Designing a nanobody against a KTSC domain-containing protein

A glutamate stands out among the phenylalanine, isoleucine and valine side chains of one helix in the target, a KTSC domain-containing protein from Sphingomonadaceae. A binder approaching this face meets a negative charge and a hydrophobic surface side by side. All structures and binding effects described here are computed, with no experimental measurements behind them.

Target sequence: MFDITSQAAIDTTAVHLKGRDGEFLYTTDGKPVQIVIYGPSSKQFSVIEARQTNRVLKRMNDNDGKHTAVAPEQRAAEQAEDLAELTVSFENLAYPPAGTLKGKELFQALYADSTLGFIPPQIIKAMKDWGNFKPGSTGN

Starting nanobody: DVQLQESGGGLVQAGGSLRLSCAASGSDLRFYASGWWRQAPGKEREFVARIKGGTDTTLADSVKGRFTISIDSAENTLALQMNRLKPEDTAVYYCFARDFYQYWGQGTQVTVSS

Computed backbone of the complex, before any changes:
């Protein structure tokens, strides 16, 4: 018996993390240290799209239609929450400060850790590789 | 830093057409989704159109069949072609784009007179 669902498309992307020095991270036995994220066709990506848009529109409505500045702490917390929603797994990556937390709680704890601020930008940068609209040269 | 710049707004008679454009300034940025929202006087900002992945378009019911959203690959700009304009389409039109973050332009006025 062949399970045809084994051929289903996988909408995930593995991000091979770099350390603070900009070098790719490996375990001592040579395995890449990775975070796996959902791709742009995923339900999880649609959830964070909707959530982010709703935050922006609500702030504008509360500020007479004008853009509202967000406190740095609130921005960081929202970022960590959204990145955790997008995360499938940590591969070859341990985060002992989270103790026994698993799943989204583990992911959110790592993303919210200010001492690891070099990690969220790498995940966000990987998402930019999905884009097909580039700014045009506006000239000088 | 990402700055979005709308252009192409103006005054047009009912039944006419306008083409709005949006460009982004900054280093080589890629957005996976971009679109247009509008705000008429005294109303909340409302969705007009969005394009994801360059090909997956969604339009508000009120503009379906009249407006077309596209990415102009020659100019690397987001475009909104607006045909058969009605006075109800009068609004400030805002360009919107996103990667993980969202970016908004300052808006361009479209006025449709009878």
């Amino acid at each position: 018996m062949f399970d045809i669902t084994s051929q289903a498309a996988i909408d995930t992307t593995a991000v091979h993390l770099k350390g603070r020095d900009g070098e790719f991270l490996y375990t001592t036995d040579g395995k890449p240290v990775q975070i796996v994220i959902y791709g742009p066709s995923s339900k999880q990506f649609s959830v964070i799209e909707a959530r982010q848009t709703n935050r922006v529109l609500k702030r504008m409505n509360d500020n007479d239609g004008k853009h509202t500045a967000v406190a740095p702490e609130q921005r960081a917390a929202e970022q960590a929450e959204d990145l955790a929603e997008l995360t499938v797994s940590f591969e070859n990556l341990a985060y002992p400060p989270a103790g026994t937390l698993k799943g989204k709680e583990l992911f959110q704890a790592l993303y919210a850790d200010s001492t690891l601020g070099f990690i969220p930008p790498q995940i966000i940068k990987a998402m930019k590789d999905w884009g097909n609209f580039k700014p045009g040269s506006t000239g000088n | 830093d990402v700055q979005l710049q709308e252009s192409g707004g103006g005054l047009v008679q009912a039944g006419g057409s306008l083409r709005l454009s949006c460009a982004a300034s900054g280093s080589d940025l890629r957005f996976y989704a971009s679109g247009w929202w509008r705000q008429a006087p005294g109303k909340e900002r409302e969705f007009v159109a969005r394009i994801k992945g360059g090909t997956d378009t969604t339009l508000a019911d009120s503009v379906k069949g009249r407006f077309t959203i596209s990415i102009d690959s020659a100019e690397n700009t987001l475009a909104l072609q607006m045909n058969r304009l009605k006075p109800e389409d009068t609004a400030v039109y805002y360009c919107f784009a996103r990667d993980f973050y969202q970016y908004w332009g300052q808006g361009t006025q479209v006025t449709v007179s009878s």

Residues are numbered sequentially along each chain, without an antibody numbering scheme. The glutamate is target Glu49, which forms a salt bridge with Arg98 in the binder's third binding loop, CDR3. In the same loop, Asp99 pairs with target Lys128, and Phe100 nestles among target residues including Ile48, Leu83, Ile124 and Met127. CDR1 lies against target Phe45 and the stretch from Gly131 to Pro135, while framework residues Trp37, Arg45 and Trp104 cover target Thr53, Val56, Leu57 and Met60. This design is the first running best.

Mutant 1. Gly53Arg, in CDR2, is predicted to impair binding. The glycine's backbone hydrogen-bonds to target Asn132. Arginine may crowd this close approach, but the mutant cannot be placed reliably on the target, so the cause is uncertain.

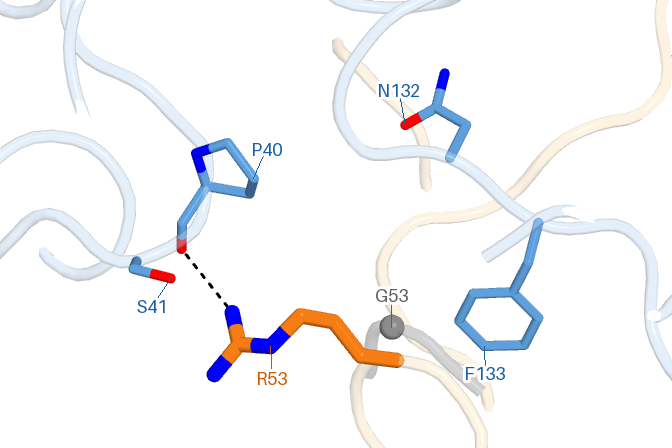
Gly53Arg, with the old residue in gray, the new side chain in orange, and target Pro40, Ser41, Asn132 and Phe133 in blue. These views use one predicted model apiece and draw its polar contacts as dashes; some don't hold up in repeat predictions, and the text doesn't count them.

Mutant 2. Lys52Arg and Gly53Val in CDR2, together with Arg98Lys in CDR3, are predicted to impair binding. In the running best, Lys52 only grazes target Ser46 and Glu49, whereas Arg98 pairs with Glu49 and hydrogen-bonds to target Gln52. Both positive charges are preserved, but no dependable pose emerges to show which substitution does the harm. The starting design stays.

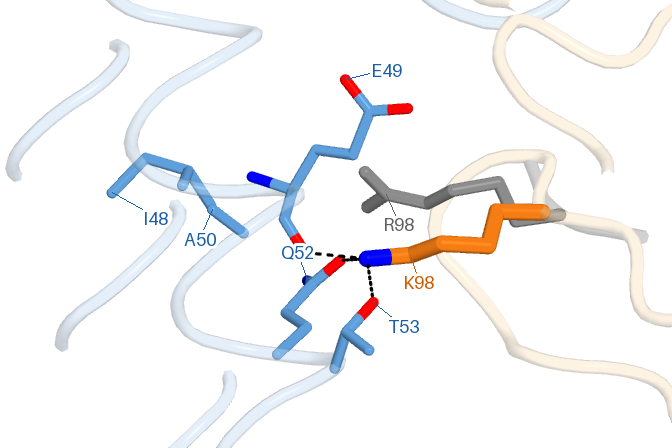
Arg98Lys beside target Ile48, Glu49, Gln52 and Thr53.

Mutant 3. Gln102Leu, in CDR3, is predicted to improve binding. Glutamine rests against target Gln52 and Thr53 and hydrogen-bonds to the threonine; leucine keeps both neighbours without that bond. A nonpolar side chain may be cheaper to bury here than an amide, which must shed bound water. The pose also shifts: binder Tyr32 gains a hydrogen bond to the backbone of target Met127, and binder Arg30 no longer sits near the like charge of target Lys134. This mutant becomes the running best.

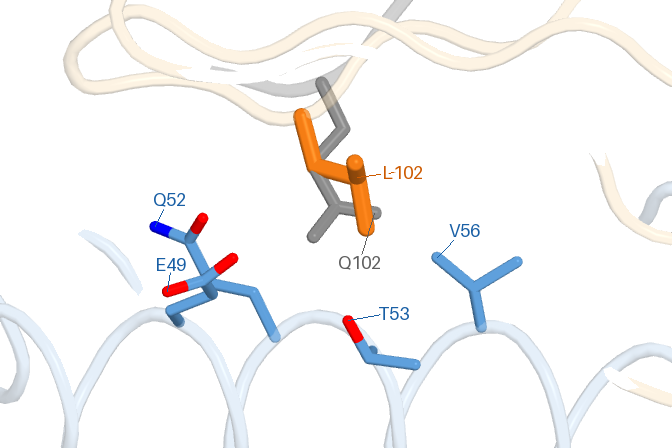
Gln102Leu with target Glu49, Gln52, Thr53 and Val56.

Mutant 4. The CDR1 substitution Ala33Ser is predicted to impair binding. Alanine and serine each make only glancing contact with target Glu49, so the contacts do not explain the loss. The running best keeps alanine.

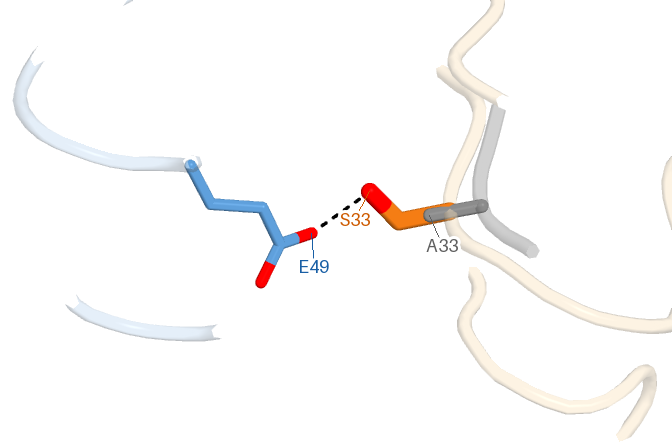
Ala33Ser near target Glu49.

Mutant 5. Changing consecutive CDR3 residues with Asp99Trp, Phe100Tyr and Tyr101Ile is predicted to impair binding greatly. The original residues supply, respectively, the salt bridge to target Lys128, packing around target Ile48 and Leu83, and a hydrogen bond to target Gln79. The mutant has no trustworthy pose, though tryptophan cannot form that salt bridge, nor isoleucine a side-chain hydrogen bond.

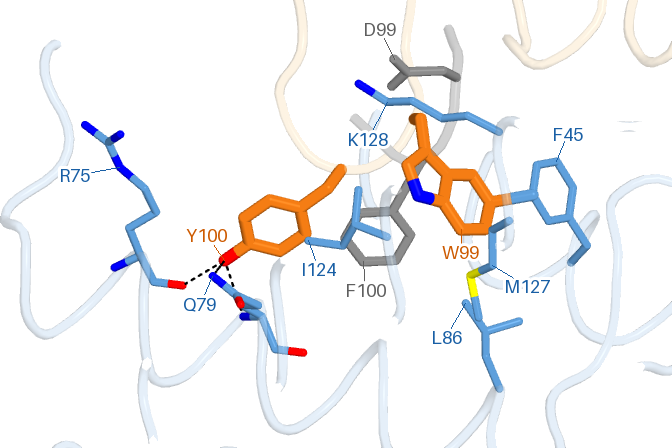
Phe100Tyr and Asp99Trp among target Phe45, Gln79, Leu86, Ile124, Met127 and Lys128.

Mutant 6. Arg30Leu in CDR1, with Asp99Thr and Phe100Leu in CDR3, is predicted to impair binding severely. Arg30 touches target Asn132 in the running best; where the new residues settle is unresolved. Removing the charge opposite target Lys128 and the aromatic ring beside target Ile124 are both plausible costs, but they cannot be separated here.

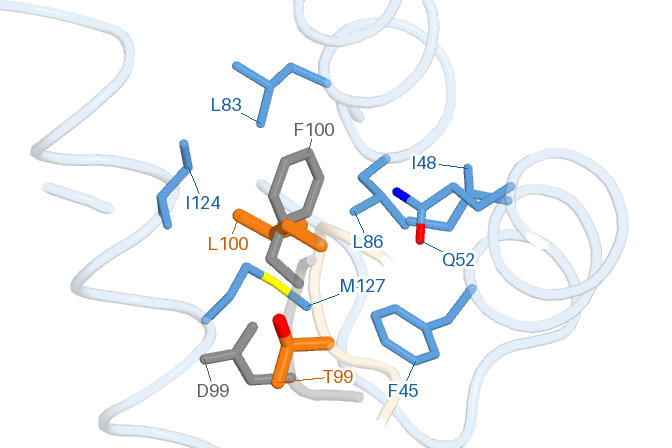
Phe100Leu and Asp99Thr, laid onto the earlier design's pose, with target Phe45, Ile48, Leu83, Ile124 and Met127.

Mutant 7. Ala33Ser, Lys52Arg and Arg98Trp, one in each CDR, are predicted to improve binding greatly. In a shifted pose, Ser33 hydrogen-bonds to target Glu49. Arg52 keeps the salt bridge that Lys52 makes with Glu49 in the running best and adds a hydrogen bond to target Ser46. Trp98 gives up arginine's bond to the Glu49 backbone but still hydrogen-bonds to target Gln52, and its broad ring extends the packing to target Phe45 and Ile48. The set plausibly divides the work, with polar groups serving the glutamate and the ring covering its hydrophobic neighbours. No substitution earns the credit alone, and all three enter the running best, including the serine that is unfavorable by itself.

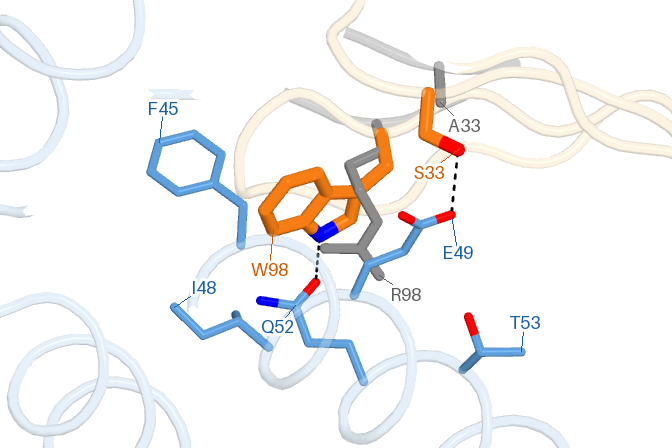
Arg98Trp and Ala33Ser with target Phe45, Ile48, Glu49, Gln52 and Thr53.

Mutant 8. Phe100Tyr alone is predicted to impair binding sharply. Tyrosine retains most of phenylalanine's contacts but loses target Asp82, and the pose shifts so that binder Trp104 leaves target Val56. The added hydroxyl may fit poorly in this largely nonpolar pocket.

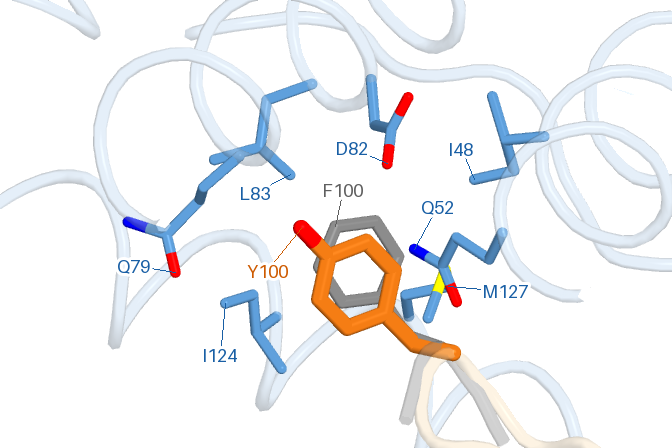
Phe100Tyr among target Ile48, Asp82, Leu83, Ile124 and Met127.

Mutant 9. In CDR1, Arg30Lys is predicted to impair binding greatly. Arginine only brushes target Gly131 and Phe133, and lysine finds no lasting partner. The pose shifts, but such faint contacts do not account for so large an effect.

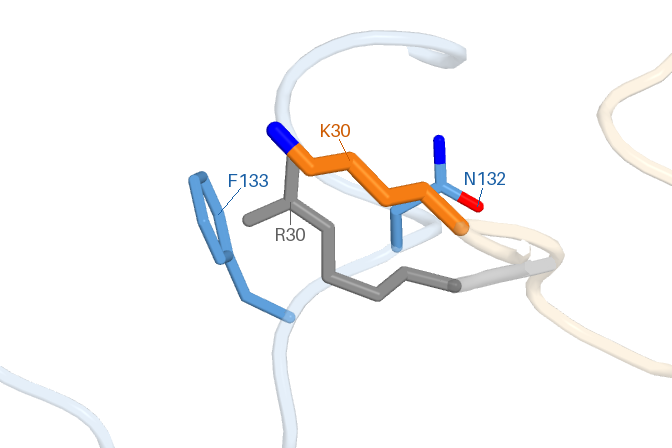
Arg30Lys near target Asn132 and Phe133.

Mutant 10. Combining Gly53Gln in CDR2 with Asp99Met and Leu102Arg in CDR3 is predicted to impair binding severely. Gln53 reaches target Ser41, and Met99 trades the salt bridge for packing against target Pro40, Phe45, Met127 and Lys128. Arg102 hydrogen-bonds to target Thr53 but loses leucine's packing there and on Val56. Meanwhile, binder Tyr32 comes off Pro40 and Phe45, so some new contacts may merely displace existing ones.

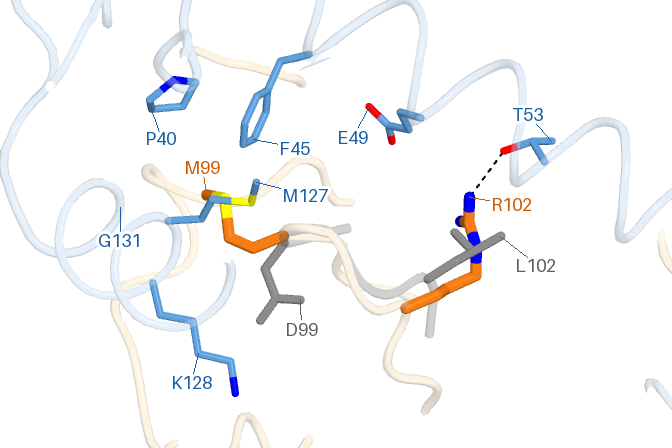
Asp99Met and Leu102Arg with target Pro40, Phe45, Thr53, Met127 and Lys128.

Mutant 11. Arg30His, Trp98Val and Leu102Tyr together are predicted to impair binding greatly. The nanobody adopts a different pose, with His30 holding no stable contact. Val98 lies against target Gln52, Thr53 and Val56, abandoning Phe45, Ile48 and Glu49, while Tyr102 touches Val56 and hydrogen-bonds to target Glu78. Valine may be too small to replace the ring, although its effect is not isolated.

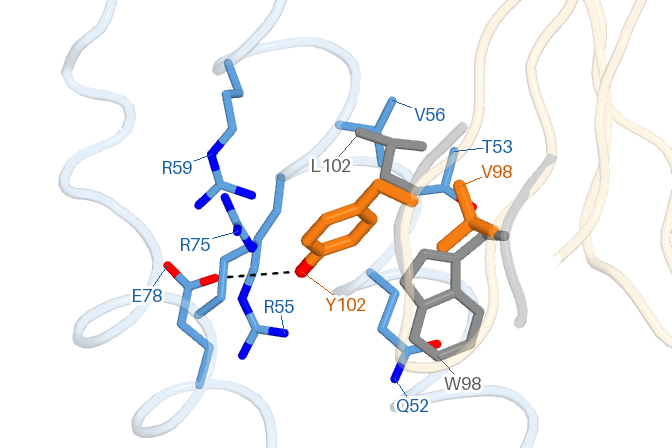
Trp98Val and Leu102Tyr, with the old binder laid onto the new pose, beside target Gln52, Thr53, Val56 and Glu78.

Mutant 12. Tyr32Leu, in CDR1, is predicted to impair binding. Tyrosine lies against target Pro40, Phe45 and Met127 and hydrogen-bonds to the Met127 backbone, whereas leucine merely skims target Trp130. Hydrophobicity alone seems insufficient here; the ring's reach and its hydroxyl may both matter.

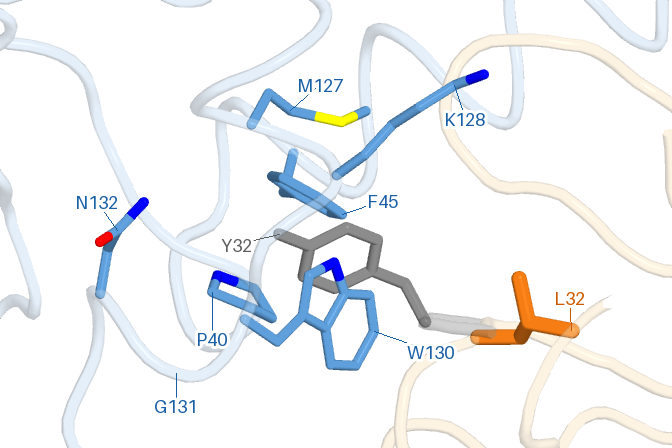
Tyr32Leu with target Pro40, Phe45, Met127 and Trp130.

Mutant 13. Arg52Asn in CDR2, joined by Phe96Tyr and Tyr101Phe in CDR3, is predicted to impair binding sharply. Short, neutral Asn52 loses arginine's links to target Ser46 and Glu49. Tyr96 gains a hydrogen bond to Glu49, while Phe101 loses tyrosine's contact with target Ile124. A neutral donor may be a poor replacement for a salt bridge, but binder Tyr32 also loses packing as the pose shifts, so several causes are possible.

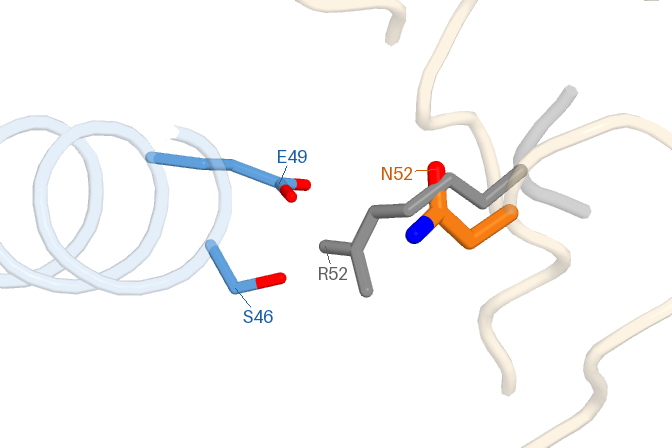
Arg52Asn beside target Ser46 and Glu49.

Mutant 14. Gly53Arg, now made in the current running best, is predicted to impair binding greatly. Glycine hardly meets target Gly136, while arginine reaches target Pro40, Ser41 and Trp130. The shifted pose even adds a salt bridge from binder Arg50 to target Glu49. However, binder Tyr32 loses target Pro40 and Phe45, and binder Arg52 loses its bond to target Ser46. The displaced contacts may be worth more than the new ones.

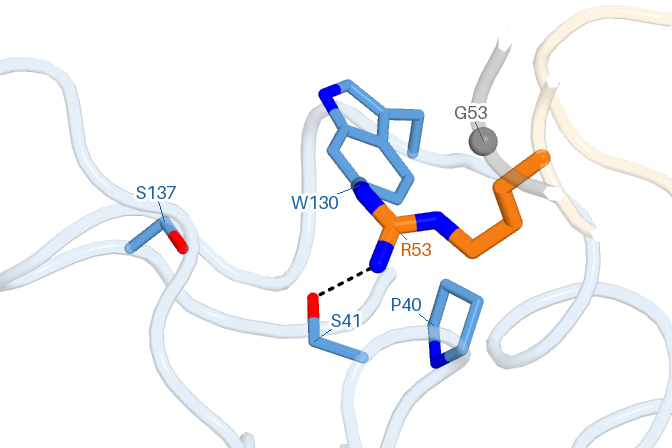
Gly53Arg with target Pro40, Ser41, Trp130 and Ser137.

Mutant 15. Tyr32Phe, Ile51Val and Phe96Ile, spread over the three CDRs, are predicted to impair binding severely. Phe32 touches target Phe45 and Lys128 but loses Pro40 and Met127, including the backbone hydrogen bond. Binder position 51 has no persistent target contact either way, and position 96 loses only a faint one with target Glu49. Binder Phe100 also slips off target Ile48. The missing hydroxyl is a reasonable suspect, though changes within the nanobody could contribute.

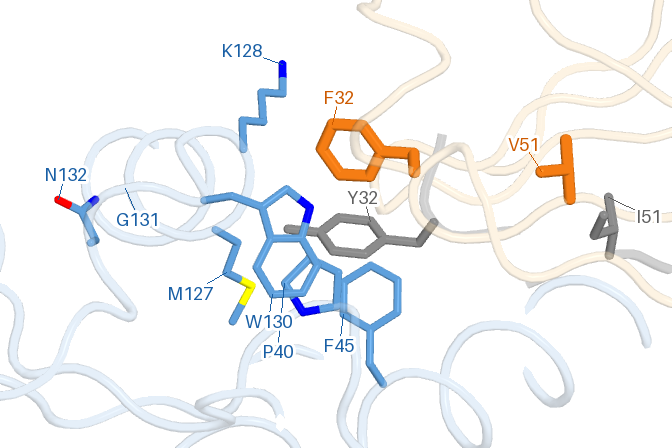
Tyr32Phe and Ile51Val with target Pro40, Phe45, Met127 and Lys128.

The best design overall is mutant 7, which carries Ala33Ser, Lys52Arg, Arg98Trp and Gln102Leu. It is predicted to bind far better than the starting nanobody, with moderate confidence in the modelled interface.

Final nanobody: DVQLQESGGGLVQAGGSLRLSCAASGSDLRFYSSGWWRQAPGKEREFVARIRGGTDTTLADSVKGRFTISIDSAENTLALQMNRLKPEDTAVYYCFAWDFYLYWGQGTQVTVSS

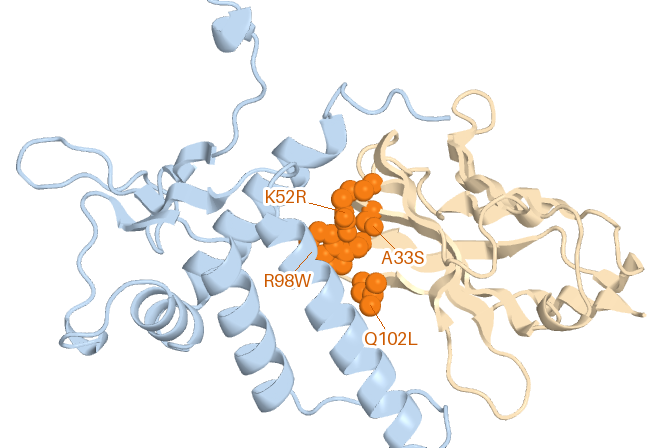
The whole final complex, with the target in pale blue, the binder in pale orange and the side chains that differ from the start as orange spheres.

The predictions favor a binder that gives target Glu49 polar partners while covering the hydrophobic surface around it. Ser33, Arg52 and Trp98 do this as a set, providing a small hydrogen-bond donor, a long positive side chain and a broad aromatic ring. Single substitutions support tyrosine over leucine at binder position 32, phenylalanine over tyrosine at 100, and leucine over glutamine at 102. They also support keeping Arg30, for reasons the contacts leave unclear. An acidic residue at 99 suits target Lys128, although that position is only ever changed alongside others.

The predictions disfavor replacing binder Gly53 with a larger residue, adding a hydroxyl to Phe100, or gaining new contacts at the price of pulling Tyr32 away from target Pro40 and Phe45.